# Swapping residues in a minibinder against an IrrE N-terminal-like protein

The target is the IrrE N-terminal-like domain-containing protein from Turneriella parva.

Target sequence: MAGGLAAECEKLERSPESRRIWSEFAARYAPTVYPAEVRLCIGKKYFYEVKGGARMASVLDRQRARILLRQRNASQLRHELAHLYLDLAWRVLPYTISEPLANVMQAPPKCNTVLSKKPAASIPERWQARGGASACEIESLVSDLLKAPKEMRDSLPLN

Starting minibinder: MRRTAREVAEDYVREQGYSRDRLHKTRINIDGEKHPAYAIKTDDDTYAVIFMIDGELNYGRAER

Here is the predicted structure of the unmutated complex.
Amino acid sequence: MAGGLAAECEKLERSPESRRIWSEFAARYAPTVYPAEVRLCIGKKYFYEVKGGARMASVLDRQRARILLRQRNASQLRHELAHLYLDLAWRVLPYTISEPLANVMQAPPKCNTVLSKKPAASIPERWQARGGASACEIESLVSDLLKAPKEMRDSLPLN
Amino acid sequence: MRRTAREVAEDYVREQGYSRDRLHKTRINIDGEKHPAYAIKTDDDTYAVIFMIDGELNYGRAER
Repeated sequence: MAGGLAAECEKLERSPESRRIWSEFAARYAPTVYPAEVRLCIGKKYFYEVKGGARMASVLDRQRARILLRQRNASQLRHELAHLYLDLAWRVLPYTISEPLANVMQAPPKCNTVLSKKPAASIPERWQARGGASACEIESLVSDLLKAPKEMRDSLPLN
Repeated sequence: MRRTAREVAEDYVREQGYSRDRLHKTRINIDGEKHPAYAIKTDDDTYAVIFMIDGELNYGRAER
């Protein structure tokens, strides 16, 4: 009797690690509904070796509402949850935008509080200039734009 | 309007300032099915992986 792929997946509702990570995102950026029904599937059987000696480690499978991990790994889980968080707190973003943001959210920097004190350029100006921004500036920008009115976020260019 | 996995991967390489030699065409297996994919070396041990499943773009990460 095979336990099957479904038997090895659990809803995020039952994942204390995922709830902890999500709570950290909510505290750092903005409150957002927890995706309790998304499934976390962990196991080598979901993945096979990628050429070049690398192995697939994690996937956010939006079509089937699941996060796949080759093995339990808090950092990789945090990365995929960052994508899902952005999906829900903002929107499904183009990969060229969401991946750099998720990389910062996966490994949030320790930031100097002096930067958060000074008035910065407007959110649209900071967004335009994000390619040259530090990880701390990106975190601050994400926090500010997710707390701003939806109309502000919706007006930002995504190309 | 729809971007291919290759186009997304090439855009990502360009936007990050990576050399083109970080981009590799490859295959991945998910749920026992092979899918064409593009892997971009982002660090000594990590890759961003962009692939198609049933004509839809999907993304993942790989590590050595």

All structures and outcomes here were computed, and none has been checked by experiment.

## The fourth strand and the helix contacts

The first variant combined R61K and R64V. The binder's Arg61 had paired its backbone with target Ala57 and Ser58, hydrogen bonded to target His79 and Gln106, and formed a salt bridge with target Glu99. Binder Arg64 had touched target Gly52 and Ala54. Predicted binding was essentially unchanged, and neither swap was kept. Lys61 preserved the pairing and salt bridge while moving its hydrogen bonding to target Asn103, and Val64 still rested on target Ala54. The replacements seemed to cover much the same ground.

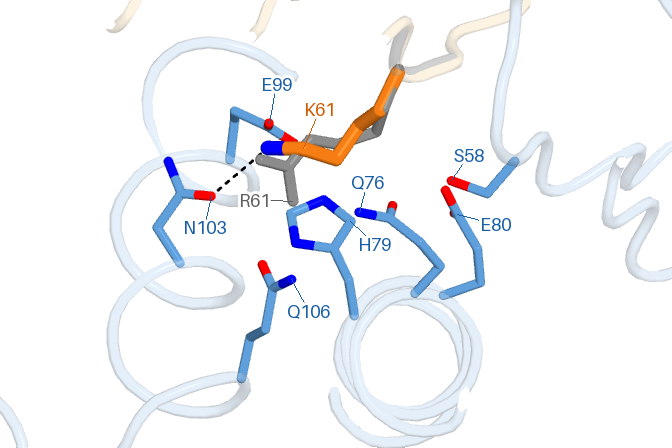
R61K near target His79, Glu99 and Asn103, with the old side chain in gray, the new one in orange and target residues in blue. The close-ups each come from a single predicted structure, whose polar contacts are dashed; the text goes by what most predictions agree on, which may be fewer bonds.

A48Y enlarged a third-strand alanine that only grazed target Tyr95. This variant ranked worse than the parent sequence. No reliable binding pose emerged, possibly because the ring crowded the binder's approach to the target helix.

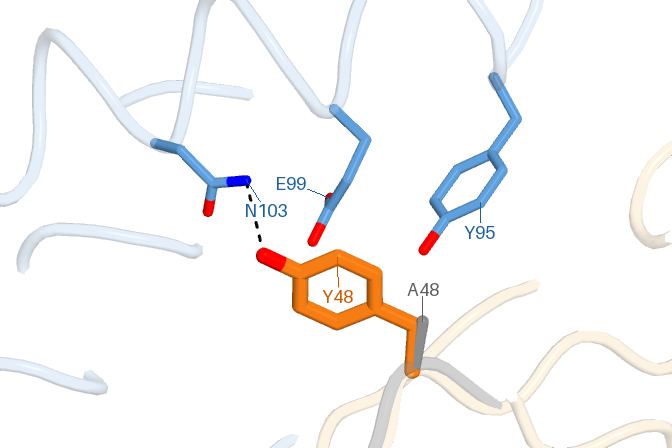
A48Y beside target Tyr95, Glu99 and Asn103.

Next came G60N, at a fourth-strand glycine lying lightly against target Met56, Ser58 and Val59. Predicted binding was reduced, and the model could not place the binder with confidence. Glycine has no side chain, which may have let the strands sit close together.

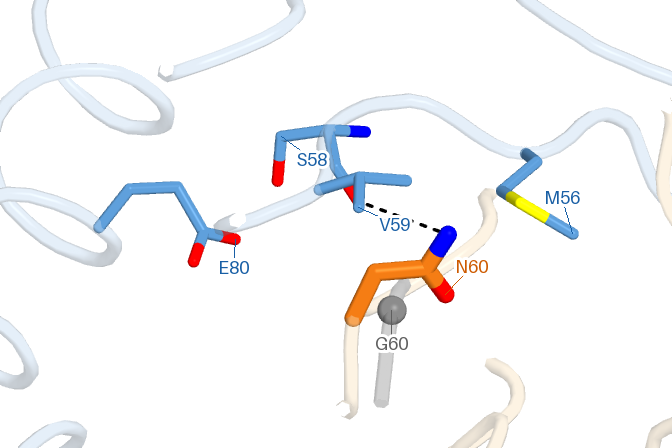
G60N with target Met56, Ser58 and Val59.

In the binder's helix, Y12N replaced a ring that packed against target Tyr95, Thr96, Glu99 and Pro100. The result was inferior by the score. The complex became uncertain, plausibly because a short, polar asparagine could not cover that broad patch.

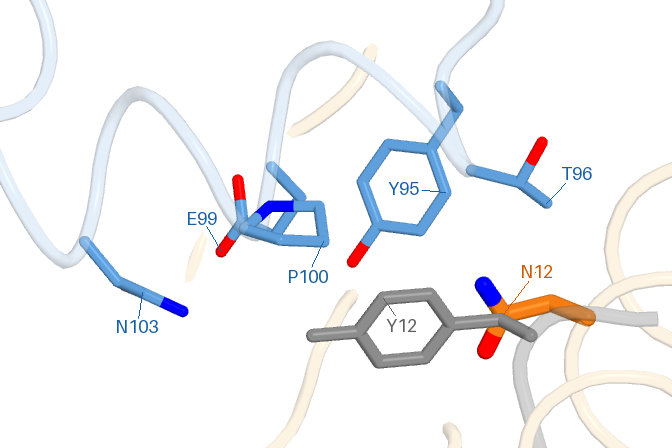
Y12N facing target Tyr95, Thr96, Glu99 and Pro100.

## The first and third strands

R27I and I30V went into the first strand together. Binder Arg27 had brushed target Glu49, Val50 and Lys51, while binder Ile30 had slight contact with target Tyr46 and Leu68. Predicted binding improved, and this became the parent sequence. Ile27 lay lightly on target Val50, and Val30 packed against target Phe47. Both new residues are beta-branched and suit a strand beside a hydrophobic loop, but their contributions could not be separated.

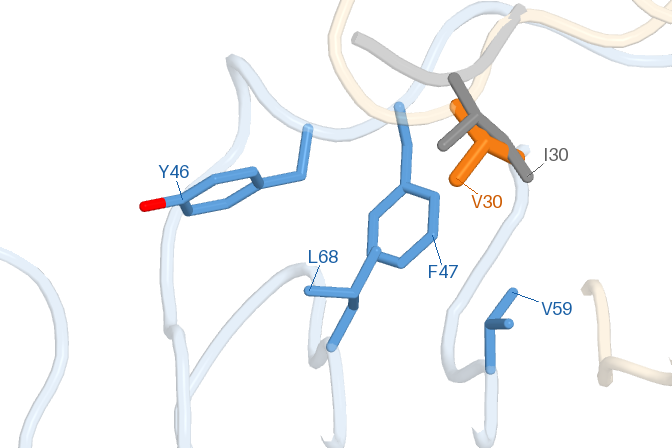
I30V among target Tyr46, Phe47, Val59 and Leu68.

F51L removed a third-strand ring that rested on target Val59. It ranked worse. Leu51 had no lasting contact with the target, and although binder Tyr59 gained backbone pairing with target Leu60, binder Arg61 lost its hydrogen bonds to target His79 and Gln106. Leucine may have filled the space less well than the flat ring.

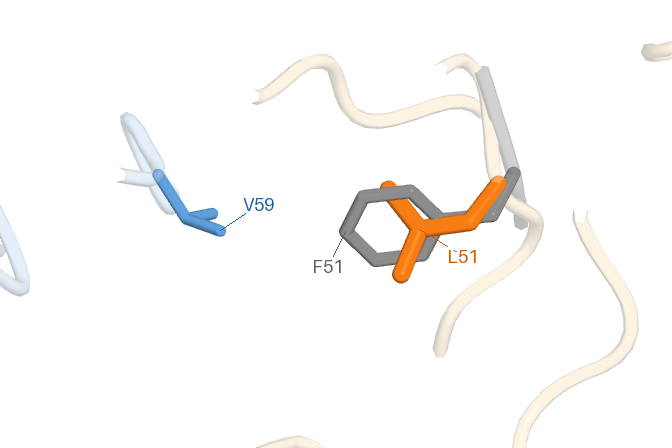
F51L next to target Val59.

## Around target Tyr95 and the strand edge

V8R put a long, charged side chain where a valine in the binder's helix packed on target Tyr95. Predicted binding was greatly reduced, with no dependable pose. A snug nonpolar site was probably a poor home for arginine.

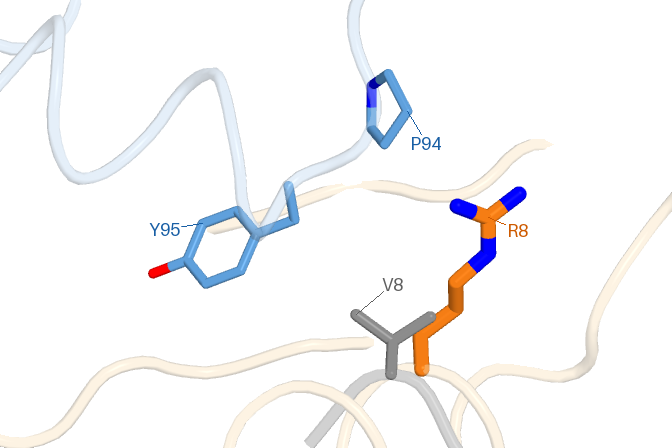
V8R by target Pro94 and Tyr95.

Another variant paired H24Q with N58D. Binder His24, in the first strand, had no persistent target contact, and binder Asn58, in the fourth, skimmed target Leu60 through Gln63. The pair was inferior by the score. Gln24 just reached target Lys51, while Asp58 sat near the equally negative target Asp61. Repulsion was a reasonable suspect, though neither swap was tested alone.

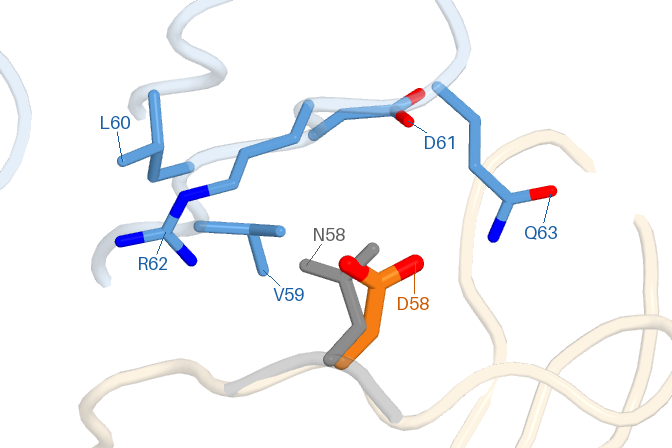
N58D alongside target Leu60, Asp61, Arg62 and Gln63.

E56P changed a fourth-strand glutamate that lay against target Gln63. This one ranked far worse, and the binder's position became unclear. Proline lacks a backbone NH and restricts the chain's geometry, so it may have distorted the strand.

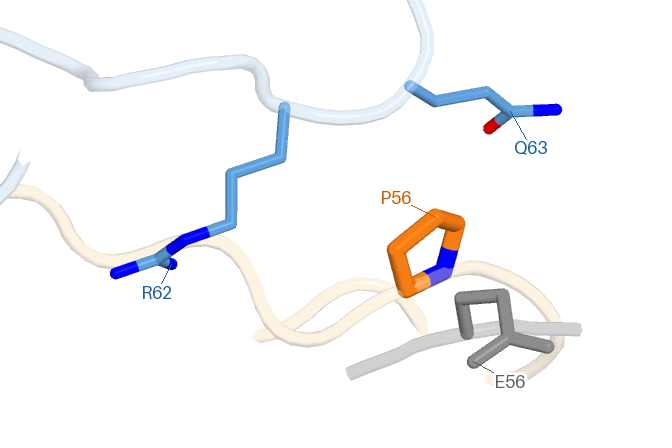
E56P near target Arg62 and Gln63.

R61G stripped the side chain from binder Arg61, which reached target His79, Glu99 and Gln106 while its backbone paired with target Ala57 and Ser58. Predicted binding was sharply reduced. No trustworthy pose remained. Besides removing side-chain contacts, a flexible glycine could have loosened the strand pairing.

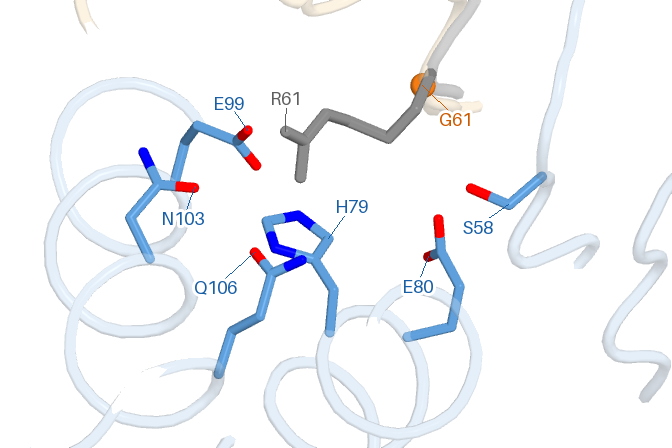
R61G with target Ser58, His79, Glu99 and Gln106.

A48W placed tryptophan at the binder alanine that lightly touched target Tyr95. The variant ranked worse. Trp48 did pack on target Tyr95 and Glu99, and some contacts appeared elsewhere, but binder Val8 and Tyr12 both lost their packing on Tyr95, and Tyr12 also left Glu99. As may have happened with tyrosine here, the large ring apparently competed with the binder's own helix.

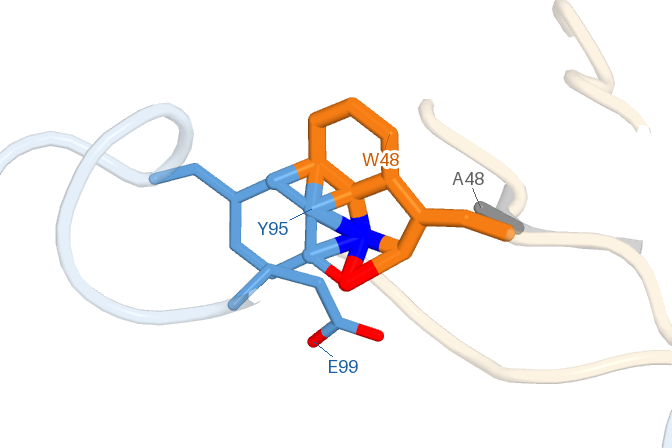
A48W against target Tyr95 and Glu99.

With A62F, a fourth-strand alanine that packed on target Met56 became an aromatic residue. The design was far inferior by the score and had no convincing pose. There was probably too little room for a ring between the paired strands' side chains.

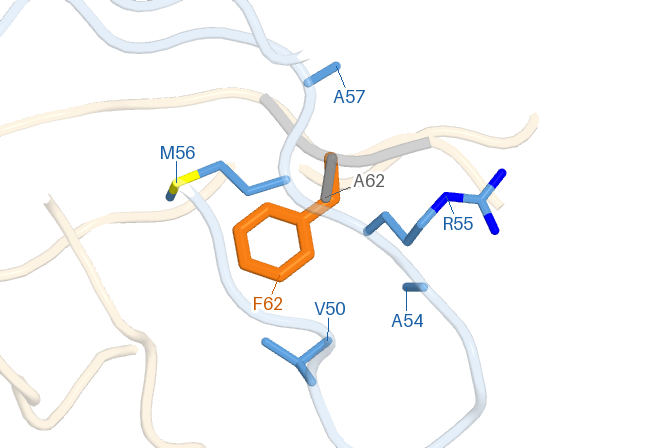
A62F near target Val50, Ala54, Arg55 and Met56.

R61T shortened binder Arg61, the partner of target His79, Glu99 and Gln106. Predicted binding was greatly improved, and the swap joined R27I and I30V in the parent sequence. Thr61 kept only the backbone pairing with target Ala57 and Ser58. Elsewhere, binder Ile27 settled onto target Val50 and binder Glu63 formed a salt bridge with target Arg55. Threonine favors strands and glycine does not, which could explain their opposite results. On that reading, holding the backbone in shape mattered more than the long reach of arginine or lysine.

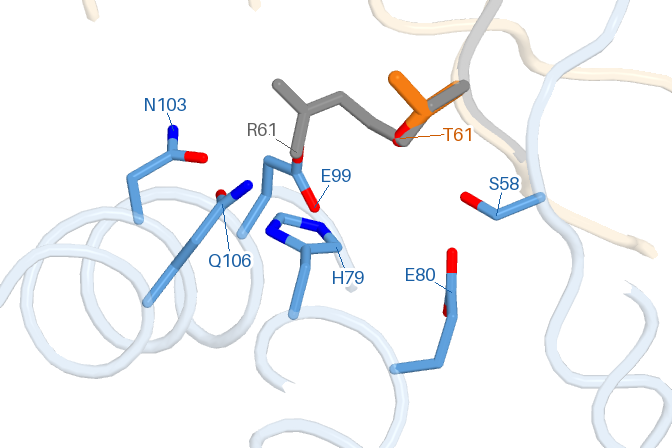
R61T with target Ser58, His79, Glu99 and Gln106.

## The patch around target Val59 and Arg66

D31W replaced a binder loop aspartate that had a salt bridge with target Arg66 and backbone pairing with target Tyr46. It ranked much worse. Trp31 packed on target Asp61, Arg66 and Leu68, but the salt bridge and pairing were gone. Binder Thr26 and Ile27 also lost their hydrogen bonds to target Ala54, suggesting that the bulky ring had shifted the first strand.

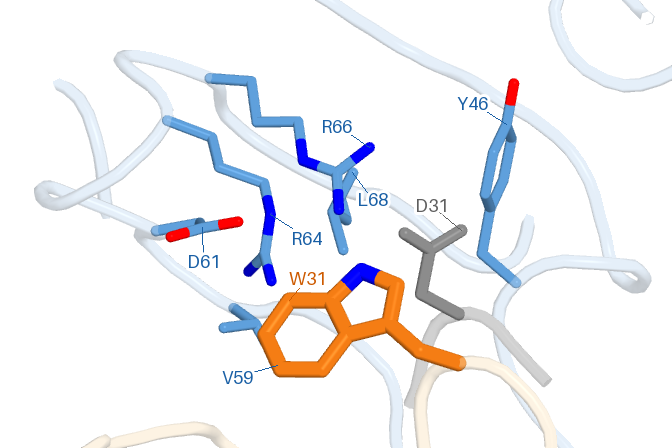
D31W among target Tyr46, Asp61, Arg66 and Leu68.

F51Y added a hydroxyl to binder Phe51, which in this parent sequence only lightly touched target Met56 and Val59. Predicted binding was much reduced. Tyr51 still grazed Val59, while binder Glu63 lost its salt bridge to target Arg55. The hydroxyl may have been awkward in nonpolar surroundings, though the contacts hardly explained so large a drop.

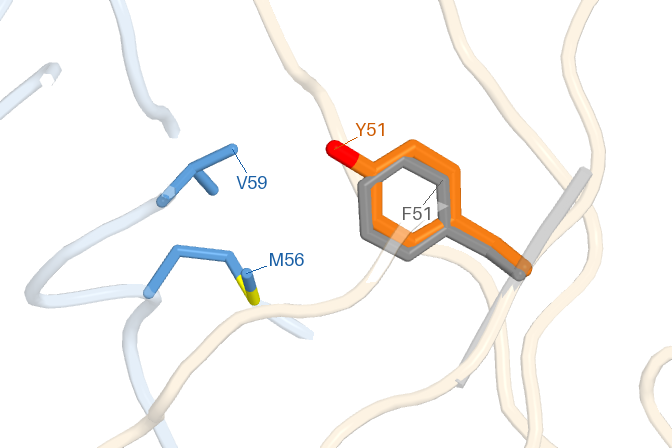
F51Y beside target Met56 and Val59.

F51M exchanged the same ring, at the edge of target Met56 and Val59, for a flexible chain. By the score it was greatly inferior. Met51 kept those faint contacts, but despite gains elsewhere, binder Thr26 and Ile27 lost their hold on target Ala54 and Val50. Taken with leucine and tyrosine, this suggested that phenylalanine's exact shape helped position the binder's sheet.

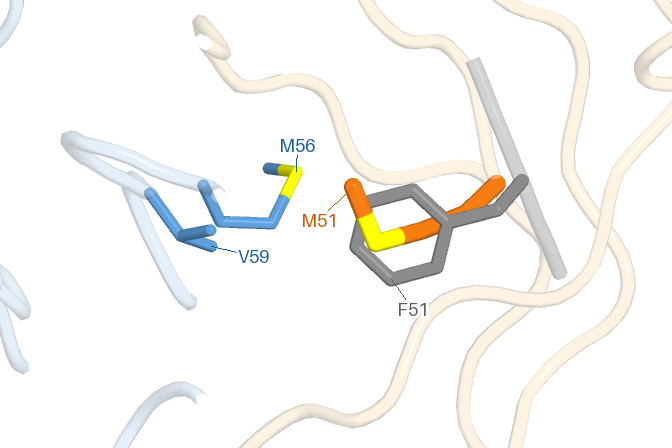
F51M beside target Met56 and Val59.

## Where the binder's helix and sheet meet the target

Y12T and T61I were tried together. Binder Tyr12 had covered target Tyr95, Thr96, Glu99 and Pro100, and binder Thr61 had paired with target Ala57 and Ser58. The combination ranked far worse, leaving the pose unresolved. Losing the ring might have been enough, given Y12N, so little could be concluded about isoleucine at 61.

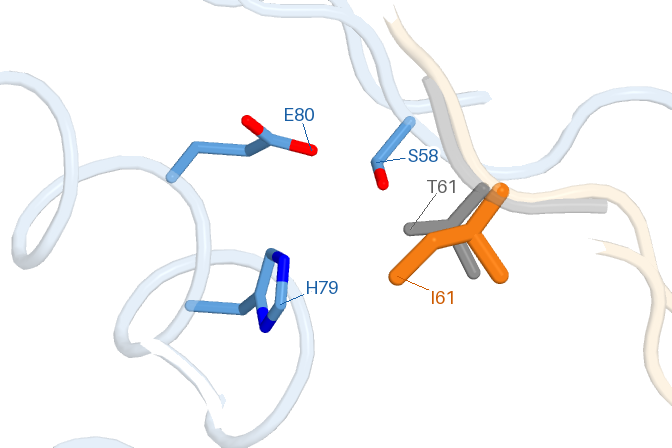
T61I near target Ser58, His79 and Glu80.

Y59V trimmed a fourth-strand tyrosine that packed on target Tyr95. Predicted binding was strongly reduced. Val59 in the binder still touched that residue, so the contact pattern did not explain the loss. Perhaps the aromatic ring had offered a broader surface.

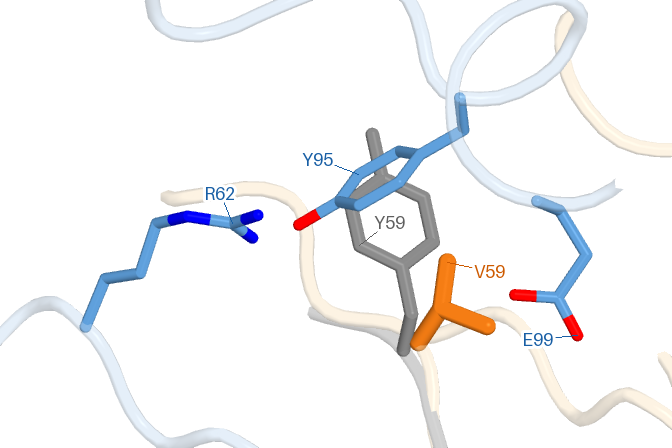
Y59V with target Arg62, Tyr95 and Glu99.

## The charged loop around target Asp61

I53R introduced a positive charge at a third-strand isoleucine that had only brushed target Gln63. The variant was far superior by the score, and the swap was kept. Arg53 formed a salt bridge with target Asp61, although it also lay near target Arg64 and Arg66, and binder Asp31 now sat close to Asp61. Binder Asp54 gained a salt bridge to target Arg64, and binder Thr61 a hydrogen bond to target Ser58. The new ion pairs probably outweighed the nearby like charges.

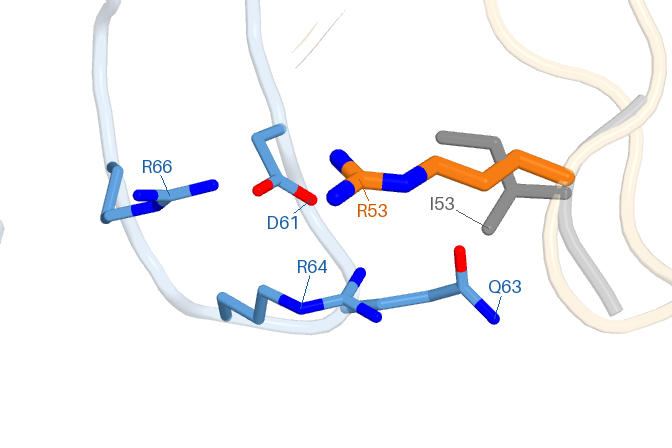
I53R among target Asp61, Gln63, Arg64 and Arg66.

## What this target wants from a binder

The best design carried R27I, I30V, I53R and R61T. It ranked far better than the starting sequence, and its interface was predicted with confidence.

Final sequence: MRRTAREVAEDYVREQGYSRDRLHKTIINVDGEKHPAYAIKTDDDTYAVIFMRDGELNYGTAER

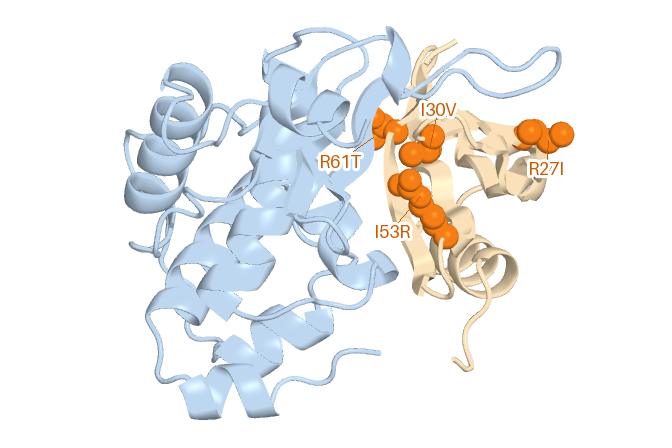
The final complex, with the target in pale blue, the binder in pale orange and the side chains that differ from the start as orange spheres.

The predictions favored a binder that paired its fourth strand with target Arg55 through Ser58. That strand did best with strand-friendly threonine at 61, little bulk at 60 and 62, and Glu63 facing target Arg55. The first strand added backbone bonds to target Tyr46 and Ala54, with Ile27 and Val30, favored as a pair, packing on target Val50 and Phe47.

Target Tyr95 was the other modelled anchor, surrounded by binder Val8, Tyr12, Ile50 and Tyr59. The predictions preferred a compact nonpolar residue at 8, aromatic rings at 12 and 59, and a small residue at 48. Near target Val59, phenylalanine at binder position 51 outranked every replacement tried.

At the charged edge, the predictions favored matching partners: binder Arg53 for target Asp61, binder Asp31 for target Arg66, and binder Asp54 for target Arg64. They argued against large rings at binder positions 31, 48 and 62, arginine at 8, proline at 56, glycine at 61 and, less certainly, an acid at 58. A new contact was little reason to expect better binding when it displaced ones the binder already had.